# An antibody Fv against Bacteroidota glyceraldehyde-3-phosphate dehydrogenase

Target, glyceraldehyde-3-phosphate dehydrogenase from Bacteroidota: MKKIAINGFGRIGRAALKIITETADLEVVGINDLMSIENAAYLLKYDSNYGKYEKDVRIEGDTIVVDGKMVKYTSIREIEKLPWKDIKRISL

Starting Fv, numbered sequentially along each chain: VH: EVQLQESGAELMKPGASVKISCKATGYTSISYAMEWIKQRPGHSLEWIGEIFPANGRAYYNEKVKGKVTFTADASSNTAYMQLSSLTSEDSAVYYCARRYNSRSYWGQGTTLTVSS VL: DIELTQSPATLSVTPGDSVSLSCRASQSIGKSLHWYQQKSHESPRLLIKYATRLMSGIPSRFSGSGSGTDFTLSINSVETEDFGVYFCQQKFKPPYTFGGGTKLDIK

This is the structural model for those sequences.
Amino acid sequence: MKKIAINGFGRIGRAALKIITETADLEVVGINDLMSIENAAYLLKYDSNYGKYEKDVRIEGDTIVVDGKMVKYTSIREIEKLPWKDIKRISL
Amino acid sequence: EVQLQESGAELMKPGASVKISCKATGYTSISYAMEWIKQRPGHSLEWIGEIFPANGRAYYNEKVKGKVTFTADASSNTAYMQLSSLTSEDSAVYYCARRYNSRSYWGQGTTLTVSS
Amino acid sequence: DIELTQSPATLSVTPGDSVSLSCRASQSIGKSLHWYQQKSHESPRLLIKYATRLMSGIPSRFSGSGSGTDFTLSINSVETEDFGVYFCQQKFKPPYTFGGGTKLDIK
Repeated sequence: MKKIAINGFGRIGRAALKIITETADLEVVGINDLMSIENAAYLLKYDSNYGKYEKDVRIEGDTIVVDGKMVKYTSIREIEKLPWKDIKRISL
Repeated sequence: EVQLQESGAELMKPGASVKISCKATGYTSISYAMEWIKQRPGHSLEWIGEIFPANGRAYYNEKVKGKVTFTADASSNTAYMQLSSLTSEDSAVYYCARRYNSRSYWGQGTTLTVSS
Repeated sequence: DIELTQSPATLSVTPGDSVSLSCRASQSIGKSLHWYQQKSHESPRLLIKYATRLMSGIPSRFSGSGSGTDFTLSINSVETEDFGVYFCQQKFKPPYTFGGGTKLDIK
């Protein structure tokens, strides 16, 4: 199981999360983007050319919960301060 | 391979309390919820609630308010469900379940019998 | 709470028959509807996630359809191993309720 963090949660980052959540050996453990967690969750659920995202998306504190999976959300401007020790990073 | 291993069957008297465990073996992530499901004989499945072992946060079906308490030990990847003030209505098979990525895992079920 | 109504409650068939099992939600749940099979004395087994996505290892004779409030599980050419109870579950919002089940019996 490889732990993945996503830096950048635009349309490509959101697409990456959707794919990884369907991939058996991968786990998304973190997202970083300067947008608010509220905007990030809203866009994940509703910003699709193909209708709403089918999975449940909700916010709990500093996490987005996607289909029962907690994903830590940060809005850190400086990449070197990201708390992703020992985590494979996808920067977008 | 991932497996969910529940504690053994329990025979209990009315008014007692019981604690059922569910241990995940193999690789699993503590960031996925562990769910608990009740099934009385001849009845449908009933979602009791879920716990996130990573932070211990639990969410309960309102129908079990005051009956059920979830706890978890993230270091041992084990979830617990305690049922209190047992009645014959609590006699059921109790499943733990976890879905992550493309897989779905269910415990073998714990049969609880409450008899006077 | 979102209620799921399954029909029929029991369906008696001969192996080789094709069947459809209905699940109706009390409000729109998009495609957040999942189908389980439970054989006697076993844990439930997830067959279909998100209304239409067949789980790995499940025979292709199983299929799911629907969106919103009306959902169908179809089994083309029922085999003897398919007898048991089928449940739908919504995971649109908590509590993640189940339907009452459809028992698939041998005629």

All structures and binding outcomes here are computed predictions, with nothing measured at the bench.

## The CDR3 loops and CDR-H1

With VL K91L in place, the Fv is predicted to bind better. Lysine and leucine both only graze target D56, so direct contact explains little. VL S32 gains a hydrogen bond to the backbone of target E54 while VH Y59 loses one to target E60, so a nonpolar residue in CDR-L3 may seat the loops differently. This design becomes the template.

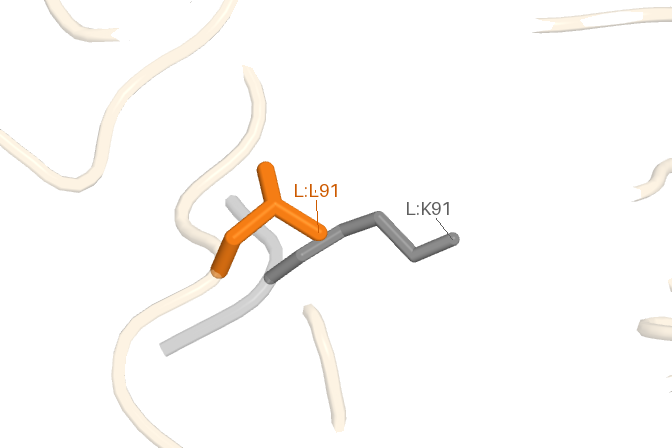
VL K91L, with no target residue near enough to draw; close-ups show old side chains gray, new ones orange and target residues blue. Here and below, any dashes link polar atoms that lie close in one sampled model; some don't hold up in repeat predictions, and the text doesn't count them.

VH N101K, placed in the template, leaves predicted binding about where it was. The CDR-H3 asparagine only brushes the target, whereas lysine hydrogen-bonds to the backbone of target I20, T23 and L26. Losing the salt bridge from VL R53 to target E22 may offset that. Asparagine stays.

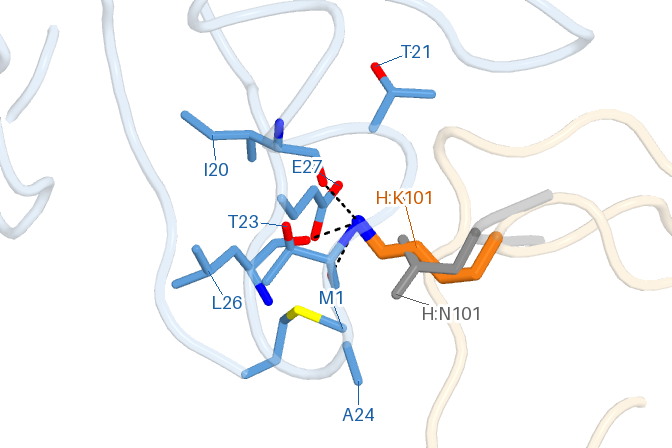
VH N101K among target I20, T21, T23, A24 and L26.

Due to VH S31L and Y32F, the modelled interaction is reinforced. VH L31 keeps serine's contact with target K69 and its main-chain hydrogen bond to target M70, and now nestles against target V29 and M70. VH F32 lies against target E27 as well as K69. More nonpolar contact from CDR-H1 probably helps, though neither change can be credited alone. Both enter the template.

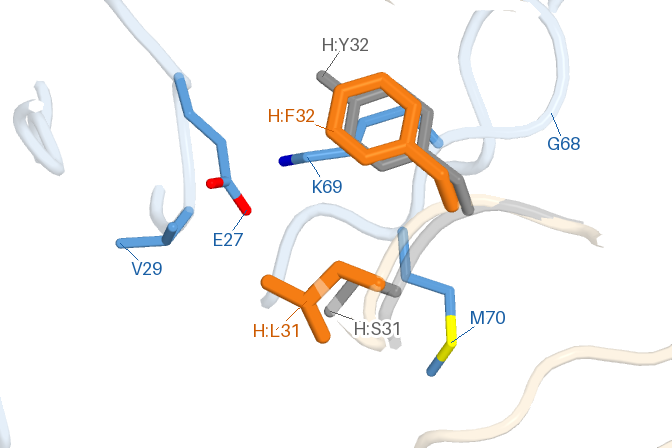
VH S31L and Y32F beside target E27, V29, K69 and M70.

With VH R99K, the Fv is expected to bind less well. The CDR-H3 arginine rests against target D67 and forms a salt bridge with it; lysine makes no lasting contact. Charge alone seems insufficient without arginine's reach and broad guanidinium group. Arginine is retained.

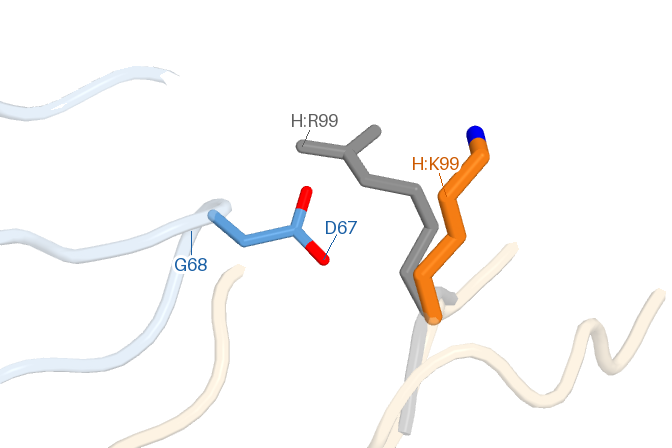
VH R99K near target D67 and G68.

Putting VL P94L into the template shifts predicted binding favorably. Proline in CDR-L3 scarcely reaches target D56 and R58, but leucine settles against R58, plausibly using the arginine's aliphatic stem as a hydrophobic surface. The leucine is carried forward.

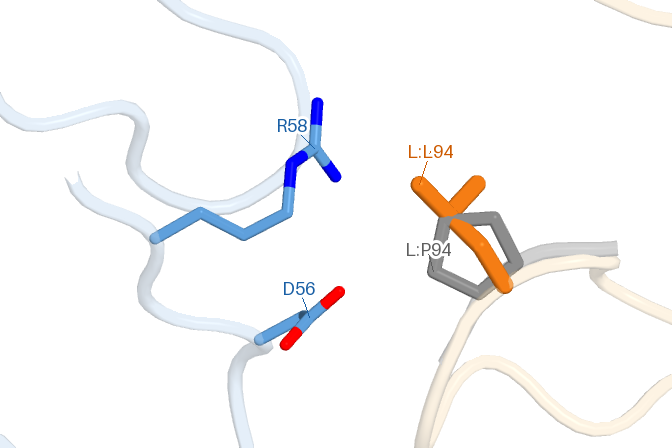
VL P94L near target D56 and R58.

## The rim and CDR-L2

After VH I30T, VL M55E and VL F92S together, the modelled interaction is essentially undisturbed. The first two positions make no stable target contact before or after, and VL 92 only skims the surface. VH A54 loses touch with target M70, and VL K49 loses its salt bridge to target E22, at little apparent cost. The template is unchanged.

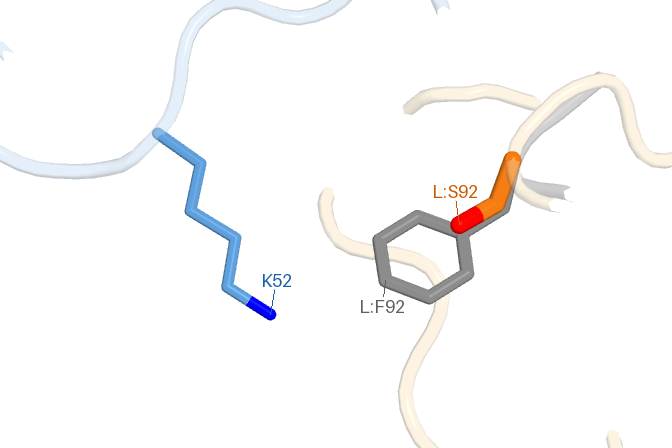
VL F92S near target K52.

With VL Y50K, the Fv is predicted to bind far worse. This CDR-L2 tyrosine lies across target E54 and K55 and hydrogen-bonds to target K55 and D67. Lysine keeps the E54 contact and gains a salt bridge to target E22, but loses those hydrogen bonds and brings a positive charge close to K55. That repulsion is the likely problem, and tyrosine stays.

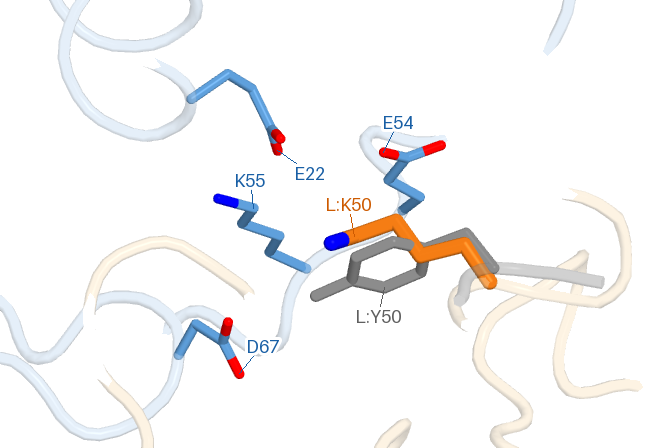
VL Y50K among target E22, E54, K55 and D67.

VH I30T on its own leaves predicted binding much as it was. Neither side chain engages the target from this CDR-H1 position, and VH A54 again slips off target M70. The change is not kept.

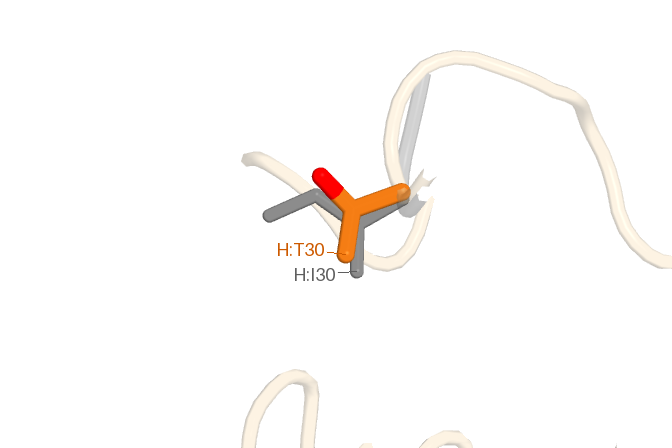
VH I30T, with no target residue near enough to draw.

Under VL F92S alone, the computed interaction is about the same. Phenylalanine grazes target K52 and D56, and serine only D56, so the ring appears dispensable. VH N101 picks up contact with target T23, but the template stands.

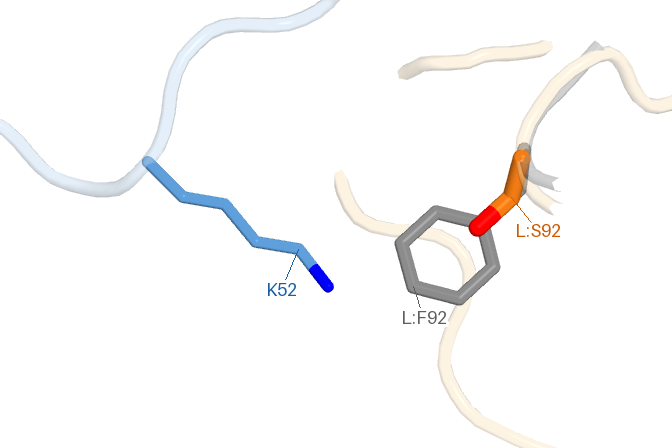
VL F92S beside target K52.

## CDR-H1 and neighboring loops

With VH A33M, the Fv is expected to bind worse. Methionine keeps alanine's contact and main-chain hydrogen bond with target G68 but adds nothing. VH E50 now sits near the like charge of target E60, and VH A54 leaves target M70, suggesting that the extra bulk disturbs CDR-H2. Alanine remains.

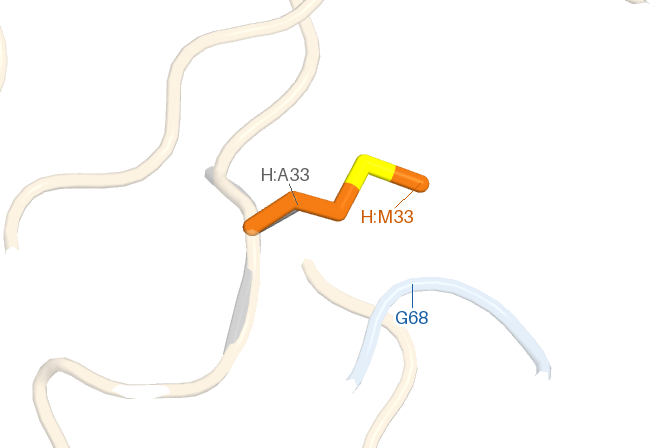
VH A33M against target G68.

Introducing VH L31Y leaves predicted binding roughly level. Tyrosine preserves the contacts with target K69 and M70, including the main-chain hydrogen bond, but gives up target V29, so that contact seems inessential. The template keeps leucine.

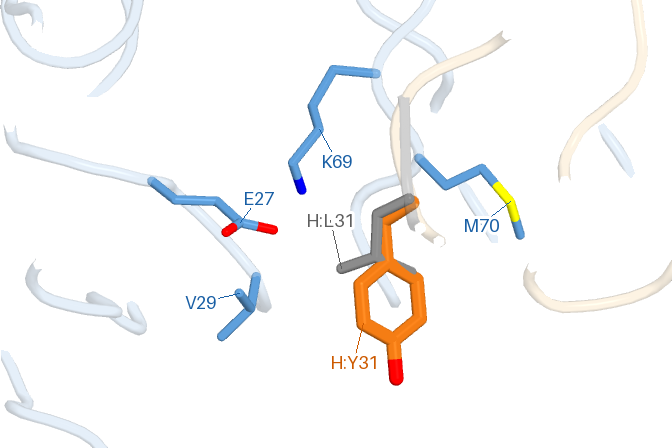
VH L31Y beside target E27, V29, K69 and M70.

Due to VH F32W, VH R57V and VL S32F, the predicted interaction is severely undermined. In the template, VH F32 rests against target E27 and K69, VH R57 forms a salt bridge with target E60, and VL S32 hydrogen-bonds to the backbone of target E54. The variant cannot be placed reliably on the target, so its contacts are unknown. Crowding or lost polar bonds could be responsible, but no single change can be blamed. None is kept.

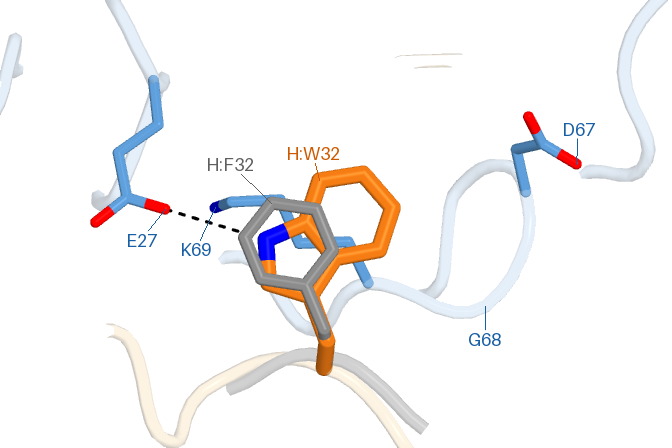
VH F32W, with target E27, D67, G68 and K69.

## CDR-H3 and the adjoining VL loops

With VH Y100I, VH S102G and VL F92S, the Fv is predicted to bind better. Isoleucine gives up tyrosine's contact with target M1, while VH G102 and VL S92 only brush the target. VH N101 gains contact with target T23, and VL R53 loses its salt bridge to target E22. These contacts do not explain the gain. Since VL F92S was neutral alone, the CDR-H3 pair may be responsible, perhaps by letting the loop settle differently. All three join the template.

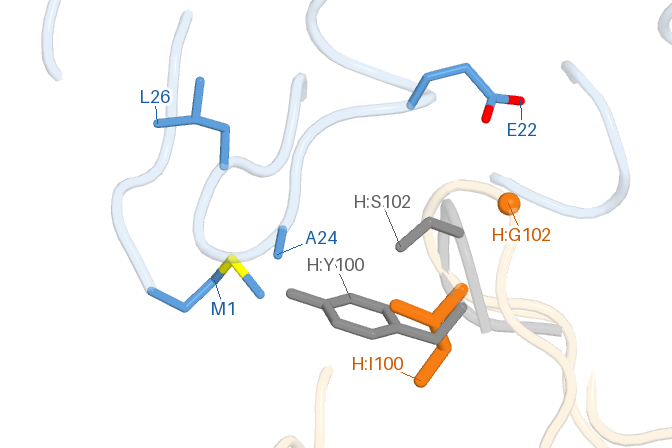
VH Y100I and S102G near target M1, E22, A24 and L26.

VL Y50N, placed in this template, leaves predicted binding about where it was. Asparagine still touches target E54 but drops the hydrogen bonds to target K55 and D67, while VL R53 regains target E22. The ring and its bonds thus look replaceable, which supports charge as lysine's problem here, although the templates differ. Tyrosine is retained.

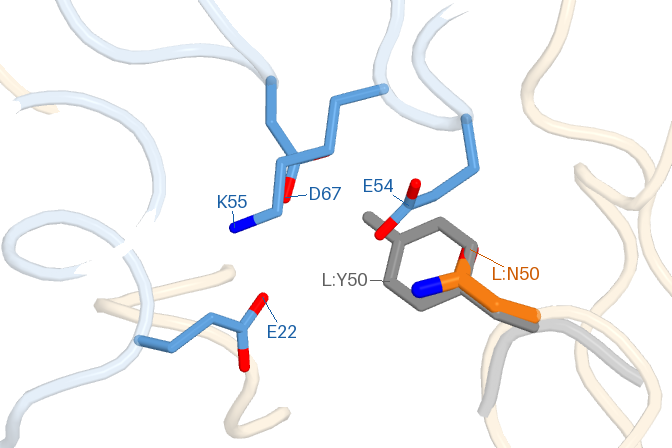
VL Y50N among target E22, E54, K55 and D67.

Following VL S92L, the modelled interaction is largely undisturbed. Serine skims target D56, and leucine adds only glancing contact with target K45 and K52. VL Y50 loses its hydrogen bond to target D67, and VH R99 sits less snugly against that aspartate, without evident penalty. Serine stays.

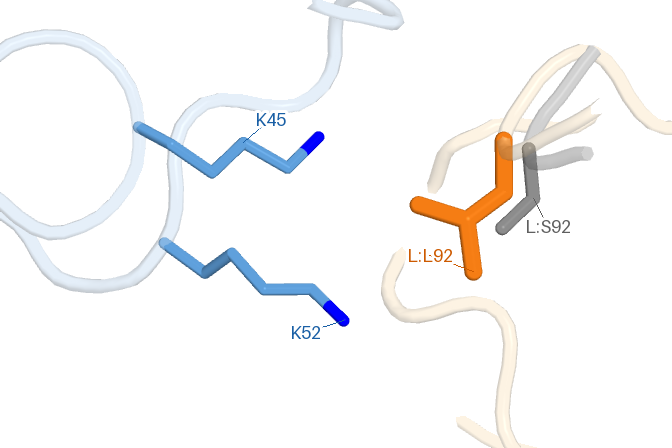
VL S92L near target K45 and K52.

With VL L91N, the Fv is expected to bind worse. Leucine grazes target D56 and asparagine grazes target D67, so the effect is probably indirect. VL S32 and Y50 lose hydrogen bonds to target E54 and K55 respectively, and VH R99 loosens against target D67, though VL R53 recovers target E22. Leucine has now outperformed both lysine and asparagine, suggesting that a nonpolar side chain here supports its neighbors. It is kept.

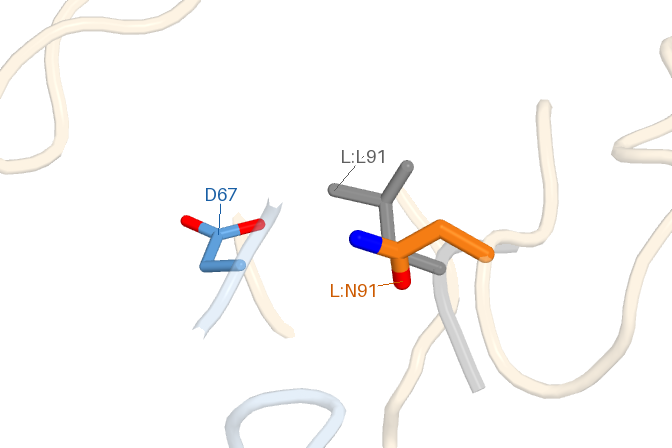
VL L91N near target D67.

## What the target asks of a binder

The best design carries VH S31L, Y32F, Y100I and S102G with VL K91L, F92S and P94L. It is predicted to bind far better than the starting Fv, with a confidently modelled interface.

Its sequence is: VH: EVQLQESGAELMKPGASVKISCKATGYTSILFAMEWIKQRPGHSLEWIGEIFPANGRAYYNEKVKGKVTFTADASSNTAYMQLSSLTSEDSAVYYCARRINGRSYWGQGTTLTVSS VL: DIELTQSPATLSVTPGDSVSLSCRASQSIGKSLHWYQQKSHESPRLLIKYATRLMSGIPSRFSGSGSGTDFTLSINSVETEDFGVYFCQQLSKLPYTFGGGTKLDIK

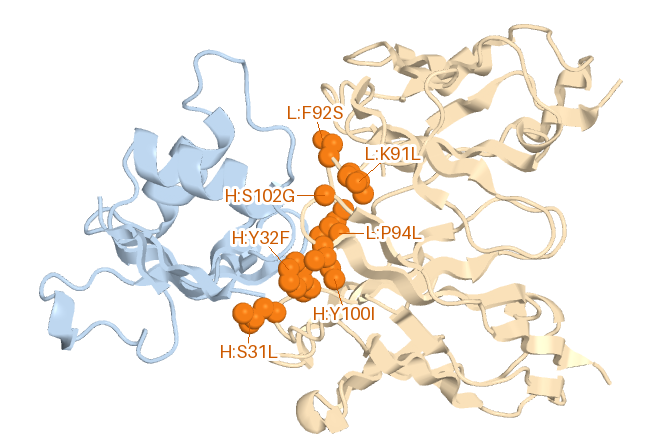
The final complex, with the target pale blue, the Fv pale orange and side chains that differ from the start as orange spheres.

The predictions favor a CDR-H1 that makes main-chain hydrogen bonds to target G68 and M70, with leucine or tyrosine at VH 31, phenylalanine at VH 32 and a small residue at VH 33. Beside it, VH F52 covers target V65, G68 and M70. They also favor arginine at VH 99 for target D67, leucine at VL 94 against target R58, and leucine at VL 91, apparently as support. In CDR-H3, isoleucine at VH 100 and glycine at VH 102 are favored as a pair, around an asparagine or lysine at VH 101 that can bond to the target backbone.

The best model retains salt bridges from VH E50 to target R58, VH R57 to target E60, VL K49 to target E22 and VL R53 to target E54, though none of these residues was changed on its own. VL 50 accepts neutral tyrosine or asparagine, and VH 30 and VL 92 tolerate the substitutions tried.

The predictions argue against a positive charge at VL 50 beside target K55, lysine at VH 99, bulk at VH 33, polar side chains at VL 91, and the combination of VH F32W, VH R57V and VL S32F.